# Fitting a minibinder to a phosphoglycolate phosphatase

The starting design is a 69-residue minibinder that lays two helices against its target, a HAD-superfamily phosphoglycolate phosphatase from Actinomycetes.

Target sequence: MSLPTTPSNPAPAVPPSRPVTAVLWDIDGTLSTTGGFSSGAFLDAVRDVAGTRPDGRDLDLGGRIDAEIATTLLLSVDADPSLVPDVLDRLRTIVMSRIDEFRTKVAPLPGVHATLARLADAGVHQTVVTGNMESIGRLKLQFAGLVPFIDPDLGGFGDLGENRAAVAALAVDRLVAAGWVHNLDQCWIVGDTPRDLACARAIGVRCALVATGRHSLASMAGLGADIVIPGLDQIDALLPLWQLPHA

Starting design: MKFDLEEFSDPNLDALERMQAIAERFQAALSAVDPDSPEGRELRADFAELRRHYFEILERYEEQQRESR

Predicted starting complex, target first:
């Protein structure tokens, strides 16, 4: 008599098969890029306020809210972090003064439009959790053509909370108050940095990581996200977890 | 909803911008009603129709951009 053999490496237990009801999107490196415009404008804002343009290349800035980025950049040039509000005001001014260039530099990442349209067709509610200040984050969504799929009024933006977890909690609270979310294990953060995972864990929602920002697929594979994928143009592995019908 | 793609030198881009503005109005309207009410369900259905047309135009615009590279 022999017992049936089972595979020795089952996939992580799929959480209870509940369909996705809401997605909280990170913007930069997940939905869109700015081709260096946003980072350049941030460095220019620090230069204009503090007198020295930071390098920024060796700093771990991804997934931080704009006030934290401003603090880190100011400290990197030995400037007073009390200048953060001035840097953020200057950043907004630079973006607005170069709005036509900004418009041309914002580009959706591969598969973003199709994925968001698919979620919308399934009745999934979509908003953002982003480190961007609200005014700039809204422009990025508009210029990437995402407004029909993403409701920014339900979003968490960097200037609305003390840290990224607080920003994410605000967005979840807004979705719950609007009647779109009843169960947090059906709510997902999708982002491109380990900080998106940390944020998801802090507020008790699920997390998908995409390797379309600065972090490679290999570097994120062991972090404990519910899933890590190469990009939103390769979502086949996500479909069972989201309970979305295959097209 | 009615779209006119022929009025502009890049009519797909102009249509996309107008439809984003319309989408904002749908979002505001939905925030003011119970989404499961008859009014809410009708708004959601109309918004879904806008999104389907929008995605079709997006696909055309992206095809145009690839062809011009």
């Amino acid at each position: 008599m022999s017992l049936p053999t089972t595979p020795s490496n089952p996939a992580p237990a799929v959480p209870p098969s509940r369909p996705v009801t809401a997605v909280l999107w990170d913007i930069d490196g997940t939905l869109s890029t700015t081709g260096g415009f946003s980072s350049g404008a941030f460095l220019d804002a620090v230069r204009d306020v503090a007198g020295t343009r930071p390098d920024g290349r060796d700093l771990d800035l991804g997934g931080r809210i704009d006030a934290e980025i401003a603090t880190t950049l100011l400290l990197s040039v030995d400037a007073d972090p009390s200048l953060v509000p001035d840097v953020l005001d200057r950043l907004r001014t630079i973006v607005m003064s170069r709005i036509d260039e900004f418009r041309t530099k914002v580009a959706p990442l591969p598969g973003v439009h199709a994925t968001l349209a698919r979620l919308a067709d399934a009745g999934v509610h979509q908003t953002v959790v982003t480190g961007n200040m609200e005014s700039i984050g809204r422009l990025k969504l508009q210029f990437a053509g995402l407004v029909p799929f993403i409701d920014p009024d339900l979003g968490g933006f960097g200037d609305l909370g003390e840290n990224r977890a607080a920003v994410a909690a605000l967005a979840v609270d807004r979705l719950v108050a609007a009647g779109w979310v009843h169960n947090l294990d059906q709510c997902w953060i999708v982002g491109d940095t380990p900080r998106d995972l940390a944020c998801a864990r802090a507020i008790g929602v699920r997390c998908a990581l995409v390797a379309t920002g600065r972090h490679s697929l290999a570097s994120m594979a062991g972090l404990g996200a519910d899933i890590v994928i190469p990009g939103l143009d390769q979502i086949d592995a996500l479909l069972p977890l989201w309970q979305l019908p295959h097209a | 909803m009615k779209f006119d793609l022929e009025e502009f030198s890049d009519p797909n881009l102009d249509a996309l911008e107008r439809m984003q503005a319309i989408a904002e109005r749908f979002q505001a309207a939905l925030s003011a009603v119970d989404p499961d009410s008859p009014e809410g369900r009708e708004l959601r259905a109309d918004f879904a129709e806008l999104r389907r047309h929008y995605f079709e135009i997006l696909e055309r615009y992206e095809e145009q951009q690839r062809e011009s590279r």

Every structure and outcome here is a computer prediction, with nothing measured in a laboratory.

On the binder's first helix, Gln20 and Gln27 hydrogen-bond to the target's backbone, and Glu17 forms a salt bridge with target Arg103. The second helix sets Tyr54, Phe55 and Leu58 against a largely nonpolar surface around target His113, Pro148 and Phe149. Each variant is made from and compared with the reference, the best design so far, which is initially this one.

## The second helix and the surface around target Phe149

Problem: Binder Leu13 has no steady target contact, while Leu58 rests on target His113 and Phe149. Do Leu13Gln and Leu58Lys reduce the binder's predicted hold?

Solution: Yes, the predicted hold is greatly reduced, and the binder has no reliable placement. Lysine may bring a charge into a sheltered spot, though the two edits cannot be separated.

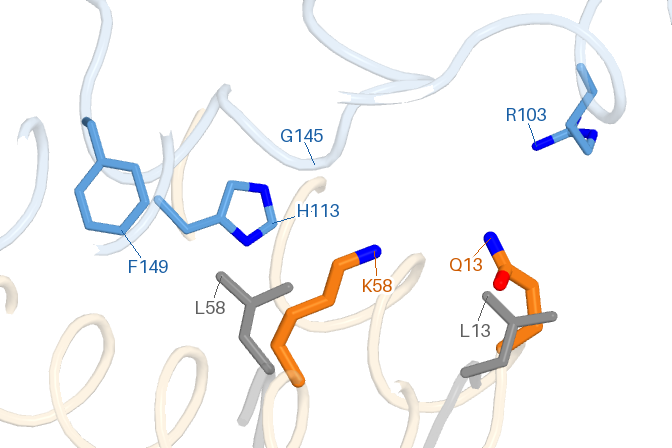
Leu58Lys and Leu13Gln, with old side chains in gray, new ones in orange, and target Arg103, His113, Gly145 and Phe149 in blue. Dashes in these pictures mark polar contacts in a single prediction; the text goes by what most predictions agree on, which may be fewer bonds.

Problem: Binder Phe47 touches target Pro148. Binder Tyr54 lies against target Gly145, Pro148 and Phe149 and hydrogen-bonds to the Gly145 backbone. Is the target predicted to be bound less tightly after Phe47Met and Tyr54Phe?

Solution: Yes, less tightly in the model. Both new side chains keep the old packing, and binder Arg51 gains a hydrogen bond to the Pro148 backbone. However, the Gly145 bond disappears, as does one between binder Glu62 and target His113. The missing tyrosine hydroxyl is a plausible cause, though Met47 may contribute.

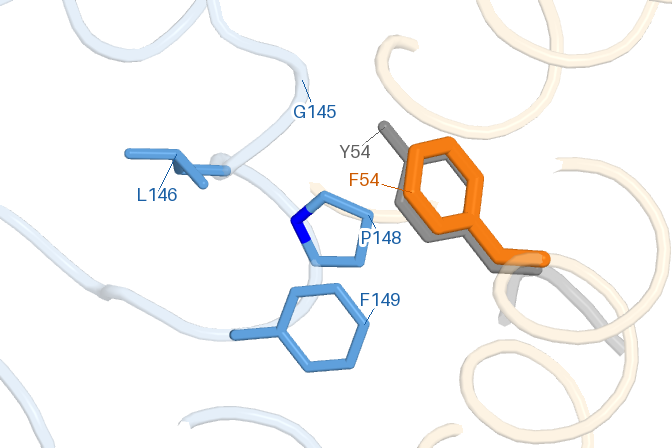
Tyr54Phe beside target Gly145, Pro148 and Phe149.

Problem: Is Tyr54Glu, which replaces the ring over target Pro148 and Phe149 with an acid, expected to harm binding?

Solution: Yes, the expected harm is large. No convincing complex emerges, probably because a carboxylate gives up water for little return on this nonpolar patch.

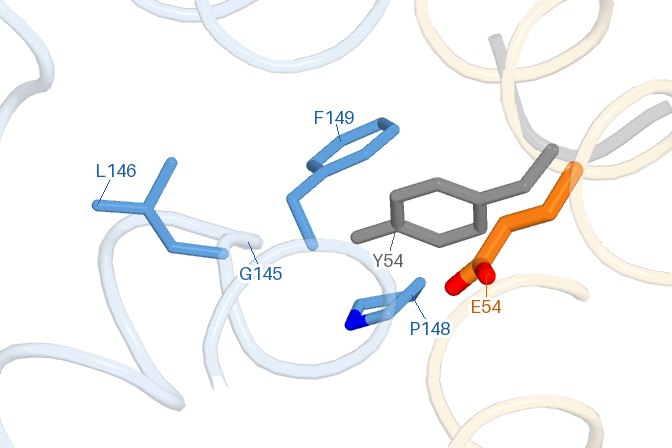
Tyr54Glu laid onto the reference pose, with target Gly145, Pro148 and Phe149.

Problem: Binder Phe47 and Tyr54 both meet target Pro148. Gain, loss or no change from Phe47Thr with Tyr54Thr?

Solution: A large predicted loss, leaving the binder's position uncertain. Threonine has a hydroxyl but is presumably too short to stand in for these rings.

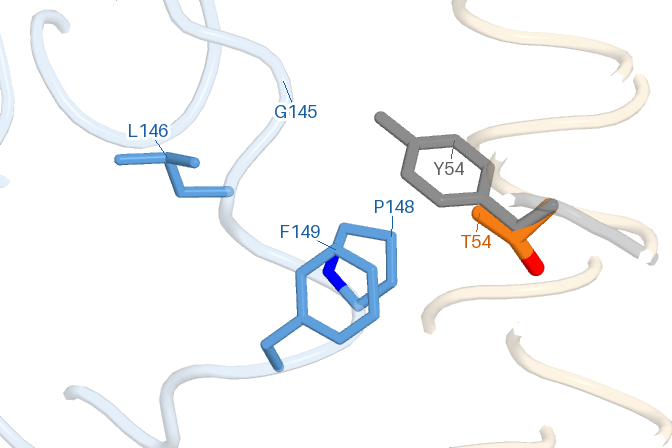
Tyr54Thr near target Gly145, Pro148 and Phe149.

Problem: Binder Tyr54 donates a hydrogen bond to target Gly145, and asparagine is also a donor. Any predicted binding benefit from Tyr54Asn?

Solution: None. It is a major predicted liability, with no dependable docking. The small amide likely lacks both the reach and the broad face of tyrosine.

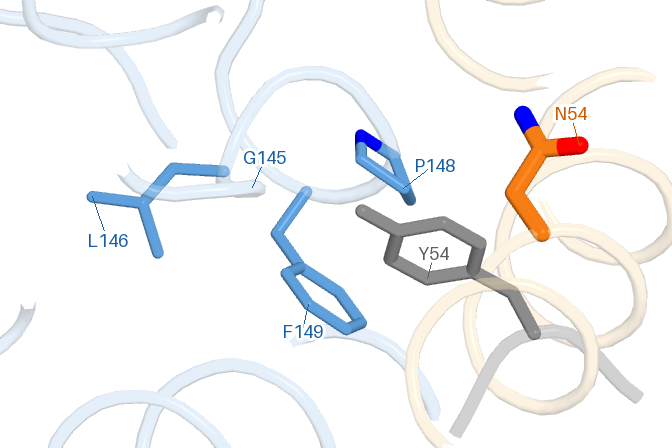
Tyr54Asn with target Gly145, Pro148 and Phe149.

Problem: Does Tyr54Leu, a purely nonpolar replacement for the ring against target Pro148 and Phe149, reduce the modelled hold?

Solution: Yes, the modelled hold drops sharply, and no clear arrangement appears. Hydrophobicity alone seems insufficient here, since the variant carrying a flat phenylalanine ring at least keeps its place.

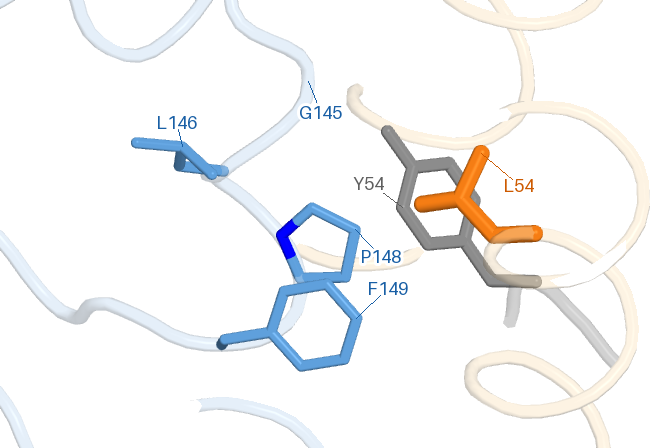
Tyr54Leu alongside target Gly145, Pro148 and Phe149.

## The first helix and the target's backbone

Problem: Binder Gln20 hydrogen-bonds to the backbone of target Gln142 and Val147, nestling against both and against Gly145 and Pro148. Binder Gln27 bonds to the backbone of target Val147 and Ile150 and touches Asp151. Is the target predicted to be bound less tightly after Gln20Tyr and Gln27Asn?

Solution: Yes, far less tightly in the model, with no trustworthy placement. Tyrosine may crowd its site, asparagine may fall short of its partners, or both.

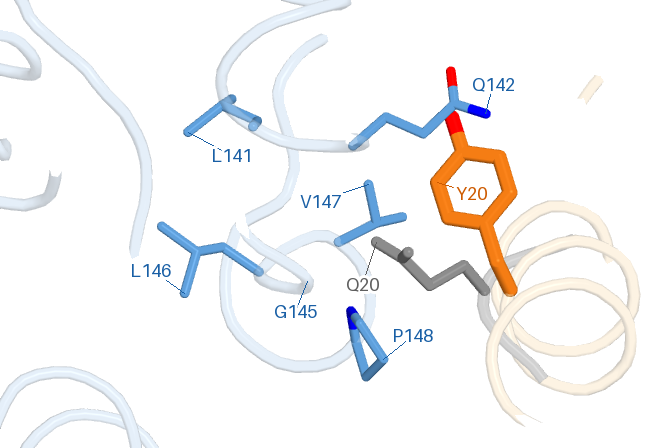
Gln20Tyr laid onto the reference pose, with target Gln142, Gly145, Val147 and Pro148.

Problem: Binder Leu13 has no lasting partner, whereas Gln20 bridges target Gln142 and Val147. Are Leu13Gln and Gln20Gly expected to harm binding?

Solution: Yes, severe harm is expected, and the complex is poorly defined. Glycine removes the bridging side chain and tends to loosen helices, making it the likelier cause, though Leu13Gln is not ruled out.

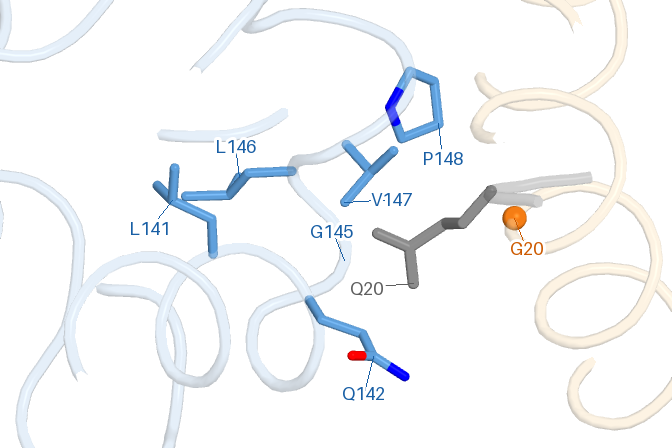
Gln20Gly beside target Gln142, Val147 and Pro148.

Problem: Gain, loss or no change from Gln20His, which swaps the amide bonded to target Gln142 and Val147 for a polar ring?

Solution: A large predicted loss from this edit alone, with no settled position for the binder. Histidine can form hydrogen bonds, but its rigid ring probably cannot aim them as glutamine does.

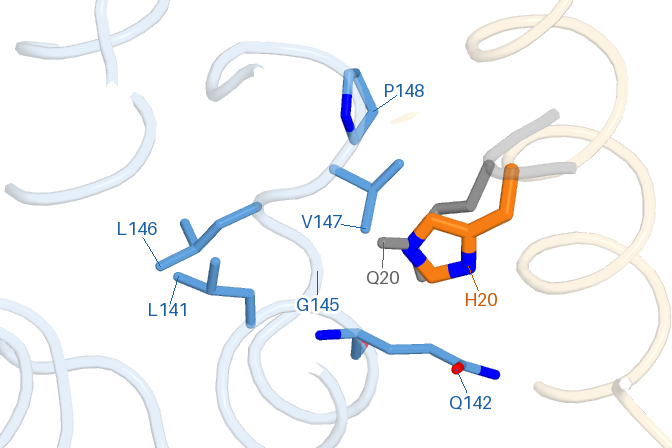
Gln20His near target Gln142, Val147 and Pro148.

Problem: Binder Gln20 both bonds to and presses against target Gln142 and Val147, while Pro35, in a binder loop, touches target Trp180. Any predicted binding benefit from Gln20Leu with Pro35Leu?

Solution: None. The pair is a serious predicted liability and yields no reliable complex. Leucine approximates glutamine's size without its hydrogen bonds, and losing proline may also alter the loop.

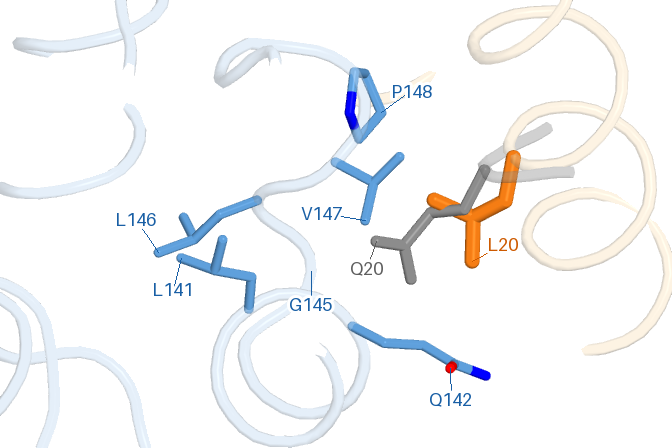
Gln20Leu with target Gln142, Val147 and Pro148.

## The second helix near target His113

Problem: Binder Tyr54 covers target Gly145, Pro148 and Phe149, and binder Leu58 meets target His113 and Phe149. Do Tyr54Trp and Leu58Trp reduce the computed hold?

Solution: Yes, the computed hold is reduced. Trp54 retains contact with Gly145 and Pro148 but lacks the backbone bond, while Trp58 spreads over target Pro108, His113, Ala144 and Gly145. Both leave Phe149, which binder Phe55 now touches, and binder Glu62 loses its His113 bond. The added bulk apparently fails to repay the lost interactions.

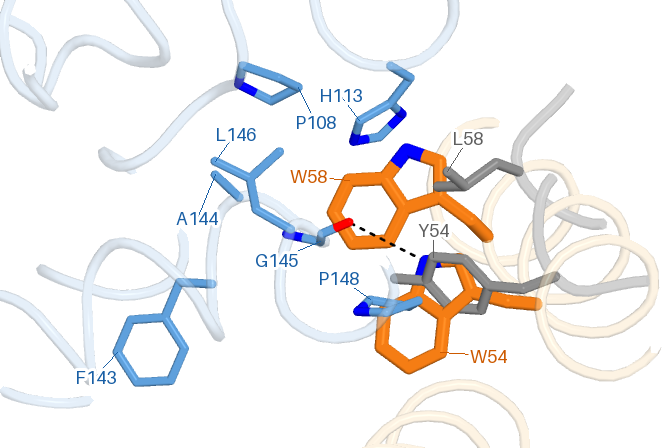
Tyr54Trp and Leu58Trp with target Pro108, His113, Ala144, Gly145 and Pro148.

Problem: Binder Leu58 leans on target His113, and binder Glu62 hydrogen-bonds to it. Is the target predicted to be bound less tightly after Leu58Ile and Glu62Leu?

Solution: Yes, much less tightly by prediction, with no credible docking. Isoleucine branches closer to the backbone and may fit poorly, while leucine cannot supply Glu62's bond. Either could matter.

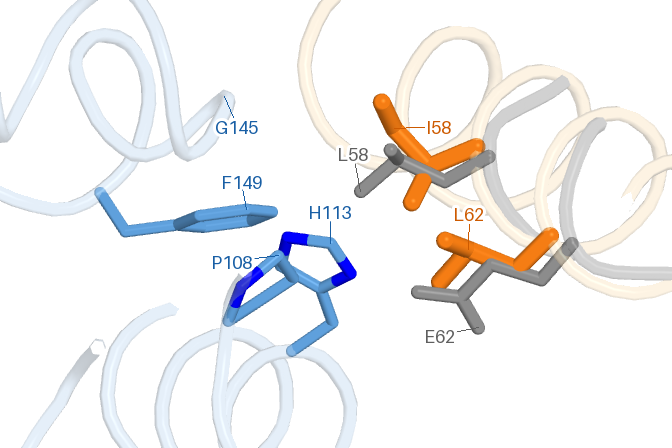
Leu58Ile and Glu62Leu laid onto the reference pose, with target Pro108, His113 and Phe149.

Problem: Binder Phe47 contacts target Pro148, and binder Glu62 bonds to target His113. Are Phe47Tyr and Glu62Met expected to harm binding?

Solution: Yes, the expected harm is large, and the binder cannot be placed with confidence. The new hydroxyl might be buried without a partner, or methionine might suit position 62 poorly. The contacts do not settle it.

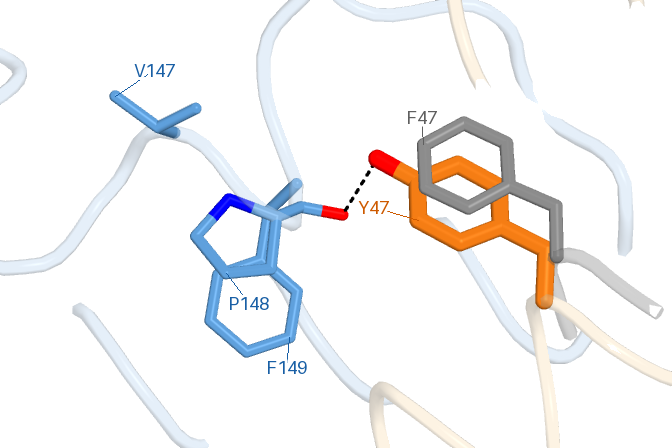
Phe47Tyr beside target Val147, Pro148 and Phe149.

## Across both helices, from target Asp151 to His113

Problem: Binder Gln27 bonds to the backbone of target Val147 and Ile150 and rests against Asp151. Gain, loss or no change from Gln27Arg?

Solution: A large predicted gain, and this variant becomes the reference. Arg27 keeps those contacts and adds a hydrogen bond to the backbone of target Pro148. Its guanidinium group offers several donors, which likely suit the clustered carbonyls, and its positive charge may complement Asp151. The gain comes despite binder Ala23 leaving Val147 and binder Phe47 leaving Pro148.

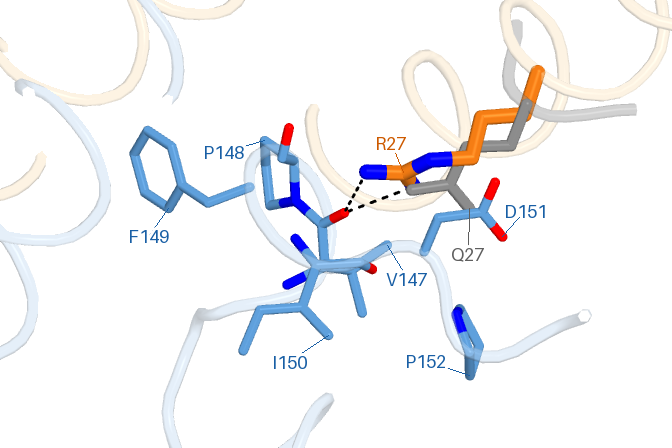
Gln27Arg with target Val147, Pro148, Ile150 and Asp151.

Problem: With Arg27 in place, binder Phe55 touches target His113, Ala114, Ala117 and Phe149, while binder Leu58 touches only His113. Any predicted binding benefit from Phe55Tyr with Leu58Tyr?

Solution: Yes, a predicted benefit, and both edits join Arg27 in the reference. Tyr55 keeps its predecessor's contacts except Phe149. Tyr58 lies against His113 and hydrogen-bonds to it, while binder Glu62's bond disappears. Combining packing and bonding in one side chain may help, but neither edit can be credited alone.

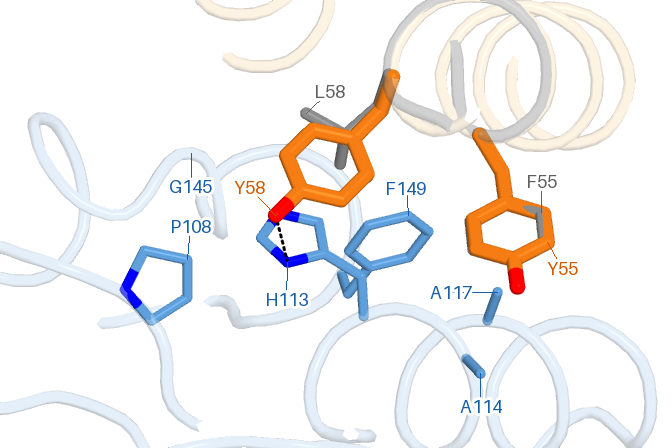
Phe55Tyr and Leu58Tyr with target His113, Ala114, Ala117 and Phe149.

Problem: Binder Gln20 still bonds to the backbone of target Gln142 and Val147, and binder His53 makes no consistent contact. Do Gln20Met and His53Phe reduce the predicted hold?

Solution: Yes, the predicted hold falls greatly, so the reference stands. Met20 touches target Gln142, Val147 and Pro148 without hydrogen bonds, and Phe53 finds no steady partner. Binder Arg27 loses its bonds to target Pro148 and Ile150. A new salt bridge from binder Arg51 to target Asp121 and wider packing by binder Tyr58 do not compensate. The Gln20 amide may help align the first helix, although His53Phe could contribute to the loss.

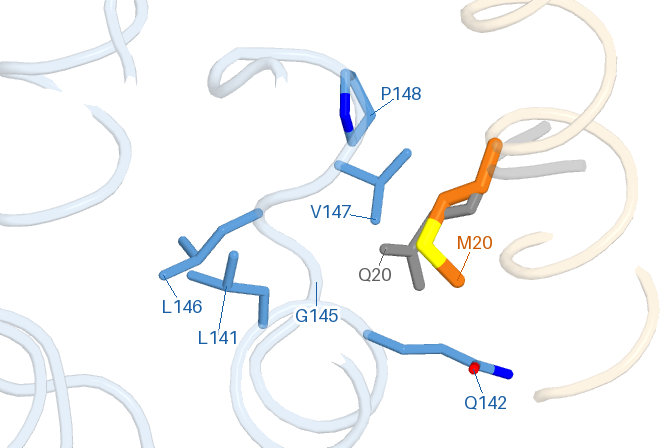
Gln20Met beside target Gln142, Val147 and Pro148.

## The whole interface

The best design carries Gln27Arg, Phe55Tyr and Leu58Tyr. It is predicted to be far better than the start, with a confidently modelled interface.

Final design: MKFDLEEFSDPNLDALERMQAIAERFRAALSAVDPDSPEGRELRADFAELRRHYYEIYERYEEQQRESR

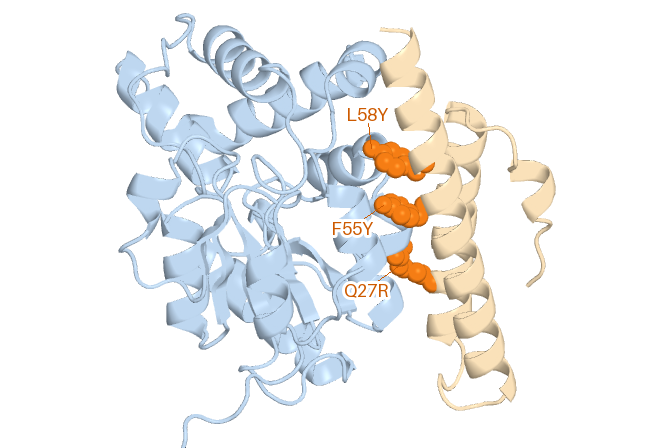
The final complex, with the target in pale blue, the binder in pale orange, and the side chains from Gln27Arg, Phe55Tyr and Leu58Tyr as orange spheres.

The predictions favor a binder that hydrogen-bonds to the target's exposed backbone between Gln142 and Ile150 while packing around Pro148 and Phe149. On the binder, that means glutamine at 20, arginine at 27 and tyrosine at 54. Tyrosines at 55 and 58 are favored as a pair against the target helix bearing His113. Binder Glu17, Ala23, Glu24 and Arg51 supply further contacts, though their importance is untested.

The predictions argue against replacing binder Gln20, even with something polar or similar in size, and against replacing Tyr54, especially with a nonaromatic side chain. Lysine or isoleucine at 58, nonpolar residues at 62 and replacements at 47 also call for caution, although that evidence comes only from paired edits.